An arginine at the head of a glycine-rich loop was the most distinctive residue of this site. The target was an inorganic diphosphatase from Bacteroidota, or possibly one domain of it, and the binder was a helical minibinder of 80 residues.

Target sequence: METITAIVETPKGSNAKYNYDEQHNGFKLKKLLPAGMVFPFDFGFIPSTRGGDGDPLDVIILSEIKSFPGCIMDCRLIGAITASQSAKGKTVRNDRLLAVPLASQLFETIRSINNLPKDIITQLESFFINYNKLEGKTFKPLKHIGAQQALKLIKTNIQ

Starting binder: SAELKEEKRVLDFMYDVLEDMRKLLQALRELHRRNPGDEDIKKLIKIVDEARFKFKQGYQKFEEMVDEAEKELKERRRRQ

Structure prediction before any mutation:
């Protein structure tokens, strides 16, 4: 089964990054993006996972839906962009799962990362490369994997 | 190549080990739920969880190396 539950942290179009704050059980304003930069799609996480950086696995949620911090979505997993992040001489995995909400009508037929226009993938990679660069970090895309391989990736990171 | 095939087999073995560690953690967490005052079970969960996390990092690093080797082999074959 390729269905996953995701929780949105930072919604599409936001010029501000939000993170879940367990202490306050809410979504905390983490920082503002540089002028002219916004999140291209809803960005969130898969609960009960621990990725290479110690935080839950990140997911990019592709749809016509505008959401809000804390929105819970049942999604179809379509793949991932595997990646590493380097800072201060230390490199960790920092993968980006790709998913489509089950409620999406416009993206209903997208079953795989290979069905996405390549310009969208390039734009997503460019966004995270630039976003991390402005923080003194290097984001390096490694490869594109399909839904089955992305599910294996989730399984290896389940807490 | 025969080397690449063998490396992919090692990746499969490592993935199987990761799955075994996950199943062990699941069993330990169930045992902890039945015995919430048993600090030894809590300690075992922490040990296995950290071992799994470290092994996963090694697995993913080796996967990256195998992926790079496969990419290089395909490029050489295209140039021929």
């Amino acid at each position: 089964m390729e269905t996953i539950t995701a929780i949105v942290e930072t919604p599409k179009g936001s010029n501000a990054k939000y993170n879940y704050d367990e202490q306050h059980n809410g979504f905390k304003l983490k920082k503002l993006l540089p002028a002219g930069m916004v999140f291209p799609f809803d960005f969130g996480f898969i609960p009960s996972t621990r990725g290479g950086d110690g935080d839950p696995l990140d997911v990019i949620i592709l749809s016509e839906i505008k959401s809000f911090p804390g929105c819970i979505m049942d999604c179809r997993l379509i793949g991932a962009i595997t990646a590493s992040q380097s800072a201060k001489g230390k490199t960790v995995r920092n993968d980006r799962l790709l998913a489509v909400p089950l409620a999406s009508q416009l993206f209903e037929t997208i079953r795989s990362i290979n069905n996405l226009p390549k310009d969208i993938i390039t734009q997503l990679e460019s966004f995270f490369i630039n976003y991390n660069k402005l923080e003194g970090k290097t984001f390096k895309p490694l490869k594109h994997i399909g839904a089955q391989q992305a599910l294996k990736l989730i399984k290896t990171n389940i807490q | 190549s025969a080397e690449l095939k063998e490396e992919k087999r090692v990746l499969d073995f490592m993935y199987d080990v990761l799955e075994d560690m996950r199943k062990l953690l699941q069993a330990l967490r169930e045992l902890h739920r039945r015995n919430p005052g048993d600090e030894d079970i809590k300690k075992l969960i922490k040990i296995v969880d950290e071992a799994r996390f470290k092994f996963k990092q090694g697995y993913q690093k080796f996967e990256e190396m195998v992926d790079e080797a496969e990419k290089e082999l395909k490029e050489r074959r295209r140039r021929q």

All structures here were computed, and every change in binding was a prediction, never a measurement.

The binder's second helix ran past that arginine, the target's Arg50, and on toward its Arg93, Leu142 and Lys143. The first helix leaned on the target's last helix, around Lys152 and Thr156. Each candidate carried mutations in the binder and was compared with the running best, initially the starting design.

## Positions 15 and 22

We began with Tyr15 to Trp and Arg22 to Glu, and the predicted outcome was a large loss. On the first helix, Tyr15 had rested against the target's Lys152 and Thr156, while Arg22 grazed its Lys155. The candidate could not be placed reliably, so we could not separate the larger ring from the reversed charge.

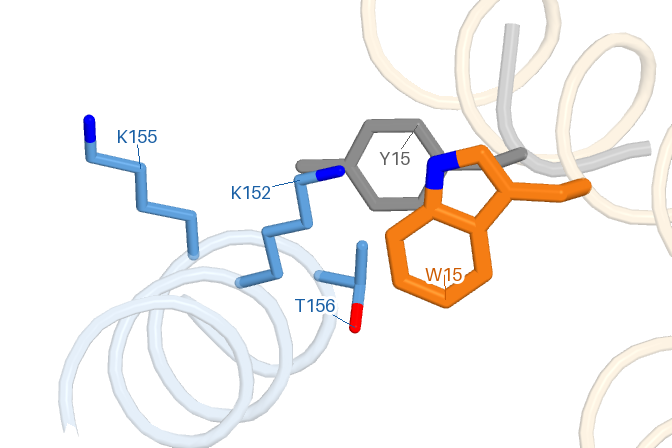
Tyr15 to Trp near the target's Lys152, Lys155 and Thr156, with the old side chain gray, the new one orange and target residues blue. Each close-up shows one of several predicted models, with close polar atoms joined by dashes; only those that persist from model to model count as bonds in the text.

## Position 60

With Gln60 to Leu, predicted recognition of the target deteriorated sharply. This second-helix glutamine had lain against the target's Arg93. Leucine left no dependable pose, perhaps because that charged neighborhood suited a neutral, polar amide better.

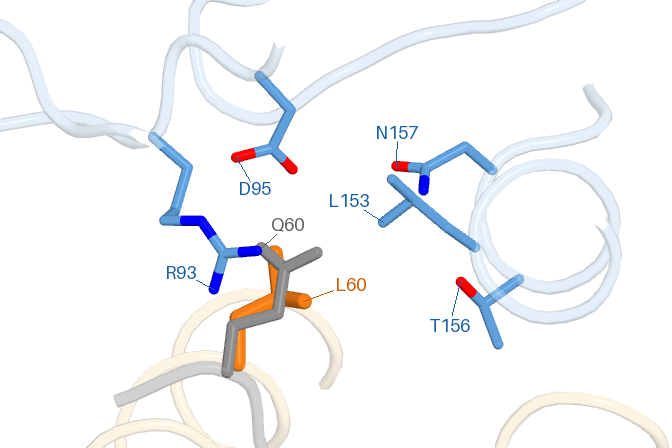
Gln60 to Leu near the target's Arg93, Leu153 and Thr156.

## Positions 15, 50 and 63

If Tyr15 to Phe, Glu50 to Asp and Glu63 to Arg were made, binding would probably be badly compromised, the model indicated. Together they removed a hydroxyl, shortened the acid paired with the target's Arg50, and put positive charge beside its Arg93 and Lys143. Any of these could have unsettled the pose.

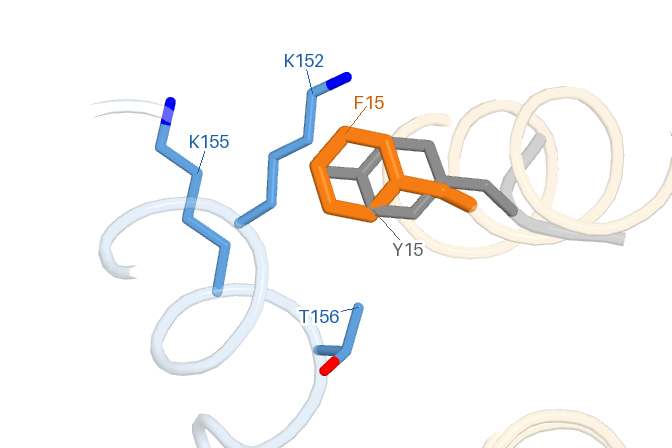
Tyr15 to Phe near the target's Lys152, Lys155 and Thr156.

## Positions 49, 60 and 63

For Asp49 to Leu, Gln60 to Glu and Glu63 to Tyr, the computed outcome was a heavy loss. Asp49 had formed a salt bridge with the target's Arg50, and the other two sat by its Arg93. Even with a new acid near that arginine, no convincing complex emerged, and the cause stayed unresolved.

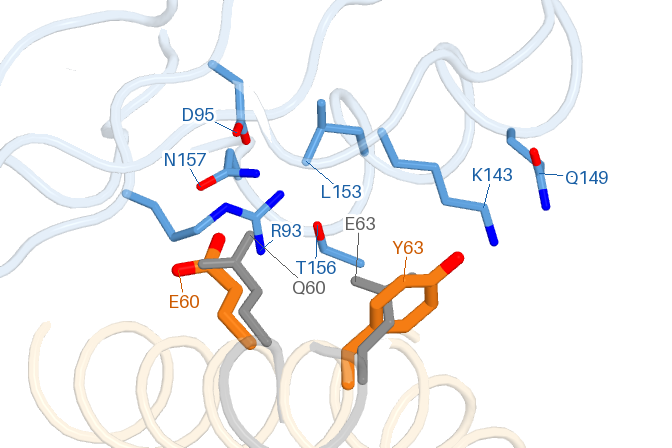
Gln60 to Glu and Glu63 to Tyr near the target's Arg93, Lys143 and Leu153.

## Positions 18 and 67

With Leu18 to Phe and Asp67 to Pro, modelled recognition fell steeply. Leu18 had touched the target's Thr156, and Asp67 had paired with its Lys143. Proline removed that charge and may have distorted the second helix, but the added ring could also explain the uncertain placement.

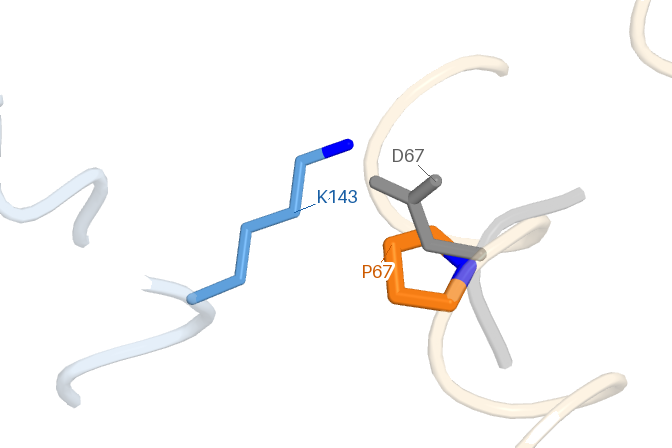
Asp67 to Pro near the target's Lys143.

## Position 67

Asp67 to Tyr, alone, was expected to compromise binding. The tyrosine nestled against the target's Leu142 and Lys143 and hydrogen-bonded to the Leu142 backbone. But the salt bridge went, as did the contact between the binder's Phe53 and the target's Gly52. Here a matching charge seemed worth more than extra surface.

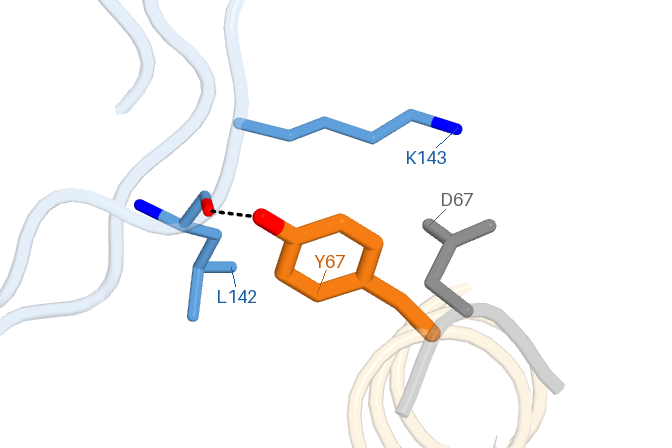
Asp67 to Tyr near the target's Leu142 and Lys143.

## Position 60

The predicted outcome for Gln60 to Phe was a loss. The ring kept contact with the target's Arg93 and also reached its Leu153 and Thr156. Those contacts did not explain the decline, though losing the amide may again have mattered.

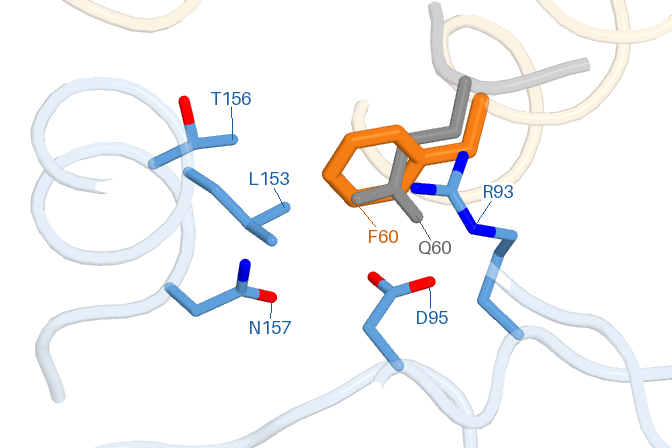
Gln60 to Phe near the target's Arg93, Leu153 and Thr156.

## Position 18

With Leu18 to Glu, computed recognition deteriorated severely. A greasy side chain against the target's Thr156 became a charged one, and the model could no longer settle on a pose. Partly burying a carboxylate was plausibly costly.

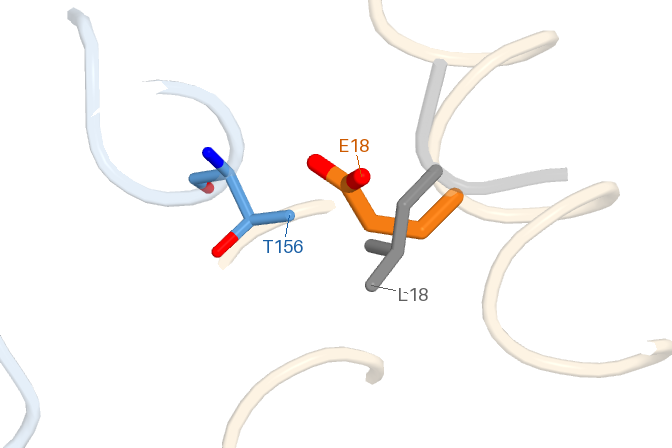
Leu18 to Glu near the target's Thr156.

## Position 64

Glu64 to Asn would probably weaken binding, according to the prediction. On the second helix, glutamate had bridged to the target's Arg93 and touched its Leu142. The shorter, neutral asparagine kept only Leu142, suggesting that reaching Arg93 mattered.

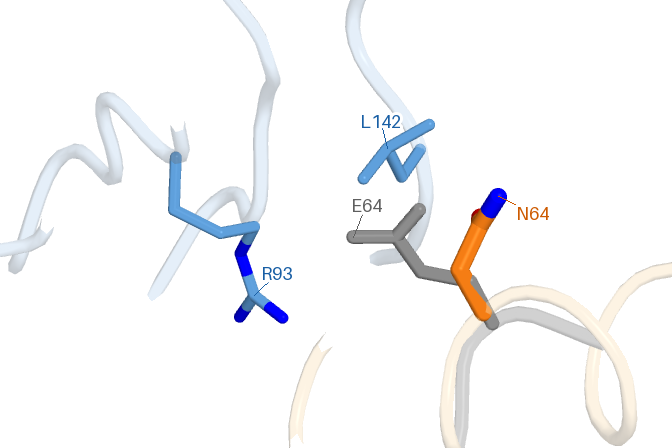
Glu64 to Asn near the target's Arg93 and Leu142.

## Position 52

For Arg52 to Gln, the modelled result was a loss. From the second helix, arginine had hydrogen-bonded to the backbone of the target's Lys155, Thr156 and Ile158. Its guanidinium suited the carbonyls exposed where a helix ends, whereas the shorter glutamine merely brushed Thr156.

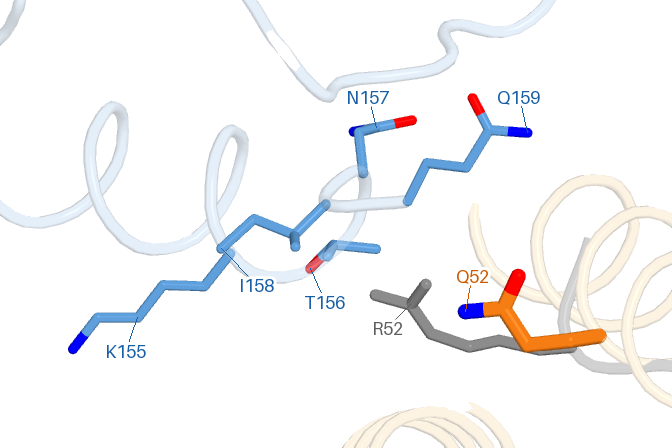
Arg52 to Gln near the target's Lys155, Thr156 and Ile158.

## Positions 18 and 60

With Leu18 to Met and Gln60 to His, predicted recognition dropped a long way. Methionine stayed hydrophobic where leucine had met the target's Thr156, and histidine stayed polar where glutamine had met its Arg93. Even so, there was no trustworthy pose from which to assign blame.

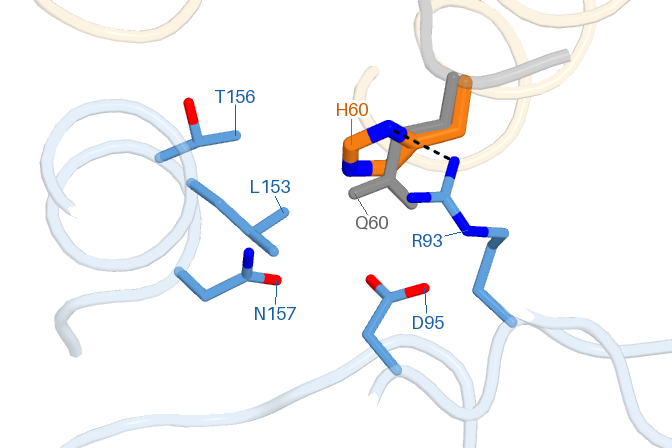
Gln60 to His near the target's Arg93, Leu153 and Thr156.

## Position 29

Arg29 to Tyr was expected to impair binding. This first-helix arginine had only skimmed the target's Gln159, yet the candidate's placement became uncertain. So light a contact offered little explanation.

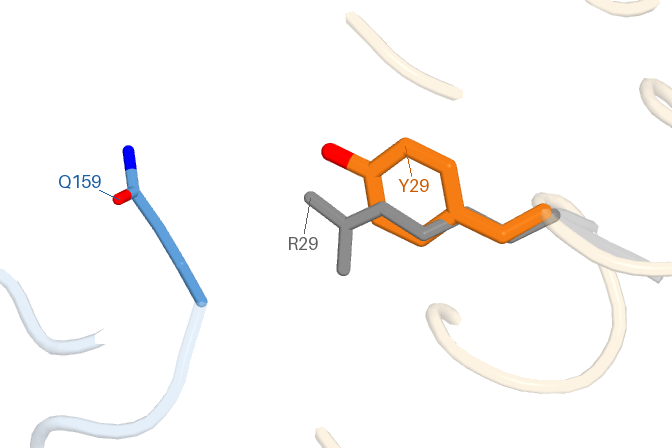
Arg29 to Tyr near the target's Gln159.

## Position 49

The predicted outcome for Asp49 to Lys was a gain. The aspartate's salt bridge to the target's Arg50 disappeared, and lysine lay against its Gln159 instead. The binder's Phe53 also lost touch with the target's Gly52. Perhaps one acid, the binder's Glu50, was enough for that arginine. This candidate became the running best, carrying Lys49 forward.

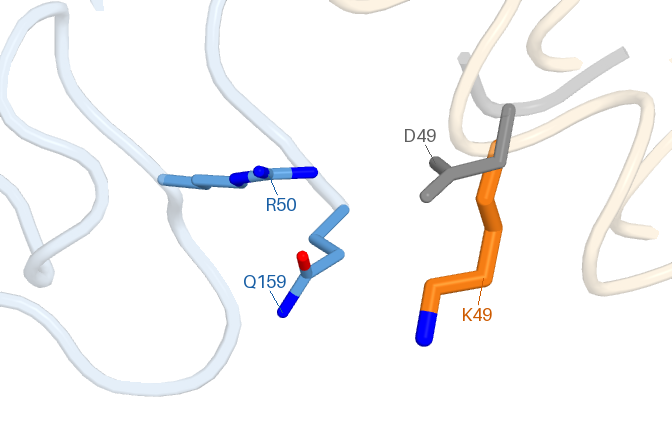
Asp49 to Lys near the target's Arg50 and Gln159.

## Positions 15 and 71

With Tyr15 to His and Lys71 to Pro, modelled recognition deteriorated greatly. Histidine held the target's Lys152 but not its Thr156, which also lost the binder's Leu18 while gaining its Tyr59. Position 71 had no stable target contact before or after, but proline could have disrupted the second helix.

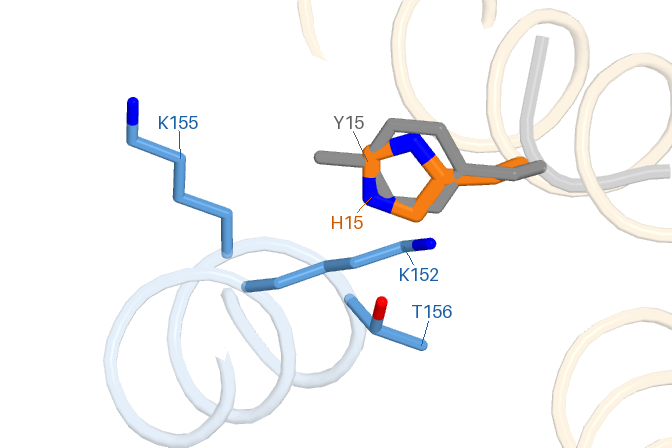
Tyr15 to His near the target's Lys152, Lys155 and Thr156.

## Positions 18, 29 and 52

If Leu18 to Ser, Arg29 to Tyr and Arg52 to Glu were made, predicted binding would be severely compromised. Leu18 had touched the target's Thr156, Arg29 by now bonded to its Gln159 backbone, and Arg52 held its helix end. Glutamate could not donate those hydrogen bonds, but with three changes and no reliable pose, that was only one suspect.

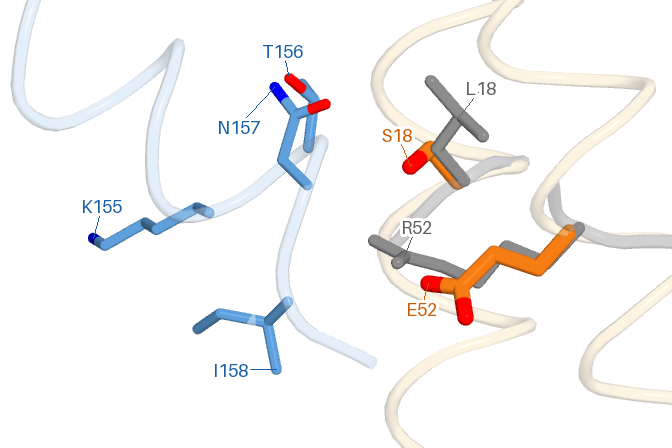
Arg52 to Glu and Leu18 to Ser, laid onto the earlier design's pose, near the target's Lys155, Thr156 and Ile158.

## Position 60

For Gln60 to Lys, the computed outcome was a large loss. A positive charge replaced the amide beside the target's Arg93, and the model found no secure placement. Repulsion may have added to the cost of giving up glutamine, which no replacement had matched.

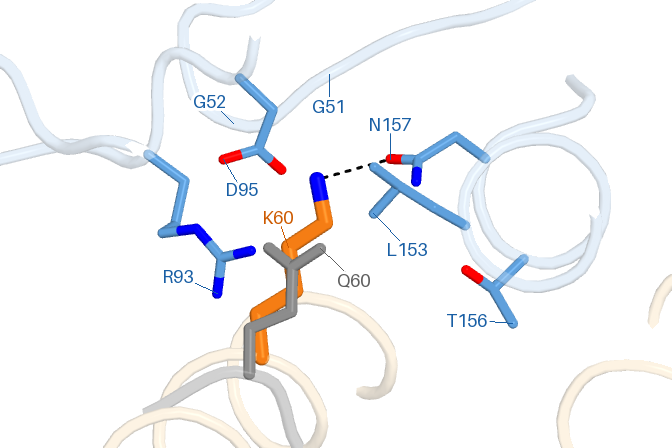
Gln60 to Lys near the target's Arg93, Asp95 and Thr156.

## Positions 7, 53 and 64

With Glu7 to Ala, Phe53 to Trp and Glu64 to Met, predicted recognition improved. Position 7 stayed clear of the target. Tryptophan kept the contact with the target's Arg50 and added a hydrogen bond to its Gly51 backbone, something phenylalanine's ring could not offer. Methionine gave up the salt bridge but, unlike asparagine, still reached both the target's Arg93 and Leu142.

Elsewhere, the binder's Gln57 engaged the target's Gly52, and its Tyr59 replaced Tyr15 and Leu18 against the target's Thr156. No single mutation could be credited, and all three entered the running best.

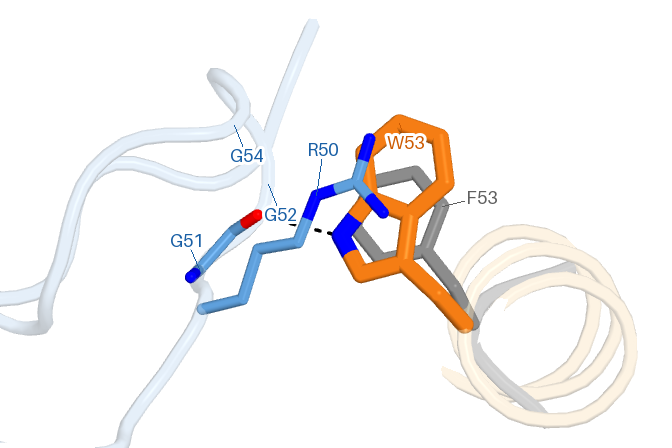
Phe53 to Trp near the target's Arg50, Gly51, Gly52 and Gly54.

## Positions 19 and 56

Glu19 to Met and Lys56 to Gln were expected to strengthen binding. On the first helix, methionine settled against the target's Lys155, which glutamate had hardly touched, presumably using the lysine's hydrocarbon stem. On the second, glutamine preserved the hydrogen bonds to the target's Asn157 and Arg50 backbone, along with the packing against Thr156 and Asn157, so those contacts needed no charge.

The binder's Arg22, Trp53 and Gln60 gained contacts with the target's Ile158, Gly54 and Thr156, respectively, while its Gln57 let go of the loop. Both mutations were kept, their separate contributions unknown.

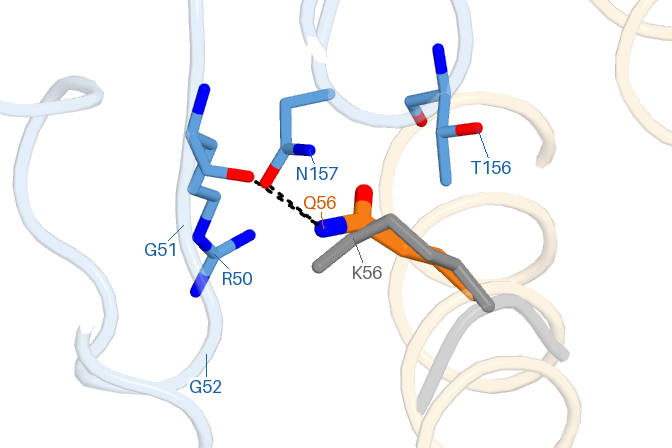
Lys56 to Gln near the target's Arg50, Thr156 and Asn157.

## The design and its target

That candidate was the best overall, with a confidently modelled interface and far better predicted binding than the start. It carried Glu7 to Ala, Glu19 to Met, Asp49 to Lys, Phe53 to Trp, Lys56 to Gln and Glu64 to Met.

Final binder: SAELKEAKRVLDFMYDVLMDMRKLLQALRELHRRNPGDEDIKKLIKIVKEARWKFQQGYQKFEMMVDEAEKELKERRRRQ

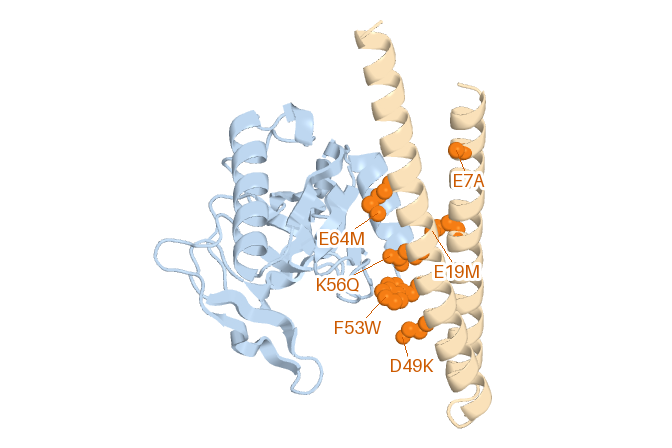
The whole final complex, with the target pale blue, the binder pale orange and side chains that differ from the start as orange spheres.

The predictions favored a second helix that bonded to exposed target backbone: arginine at binder position 52 for the helix end and, with credit shared among mutations, tryptophan at 53 and glutamine at 56 for the glycine-rich loop. They favored glutamine at 60, a long side chain at 64 and lysine over aspartate at 49. Acids at 50, 63 and 67 paired with the target's Arg50, Arg93 and Lys143, respectively. On the first helix, Tyr15, Met19, Arg22 and Arg29 lined the target's final stretch.

The predictions argued against shortening binder residues 52 or 64, placing acid at 18, hydrophobic or positive side chains at 60, or tyrosine at 29 or 67. Helix prolines also looked risky, though they were never tried alone. Extra contacts by themselves did not guarantee better predicted binding.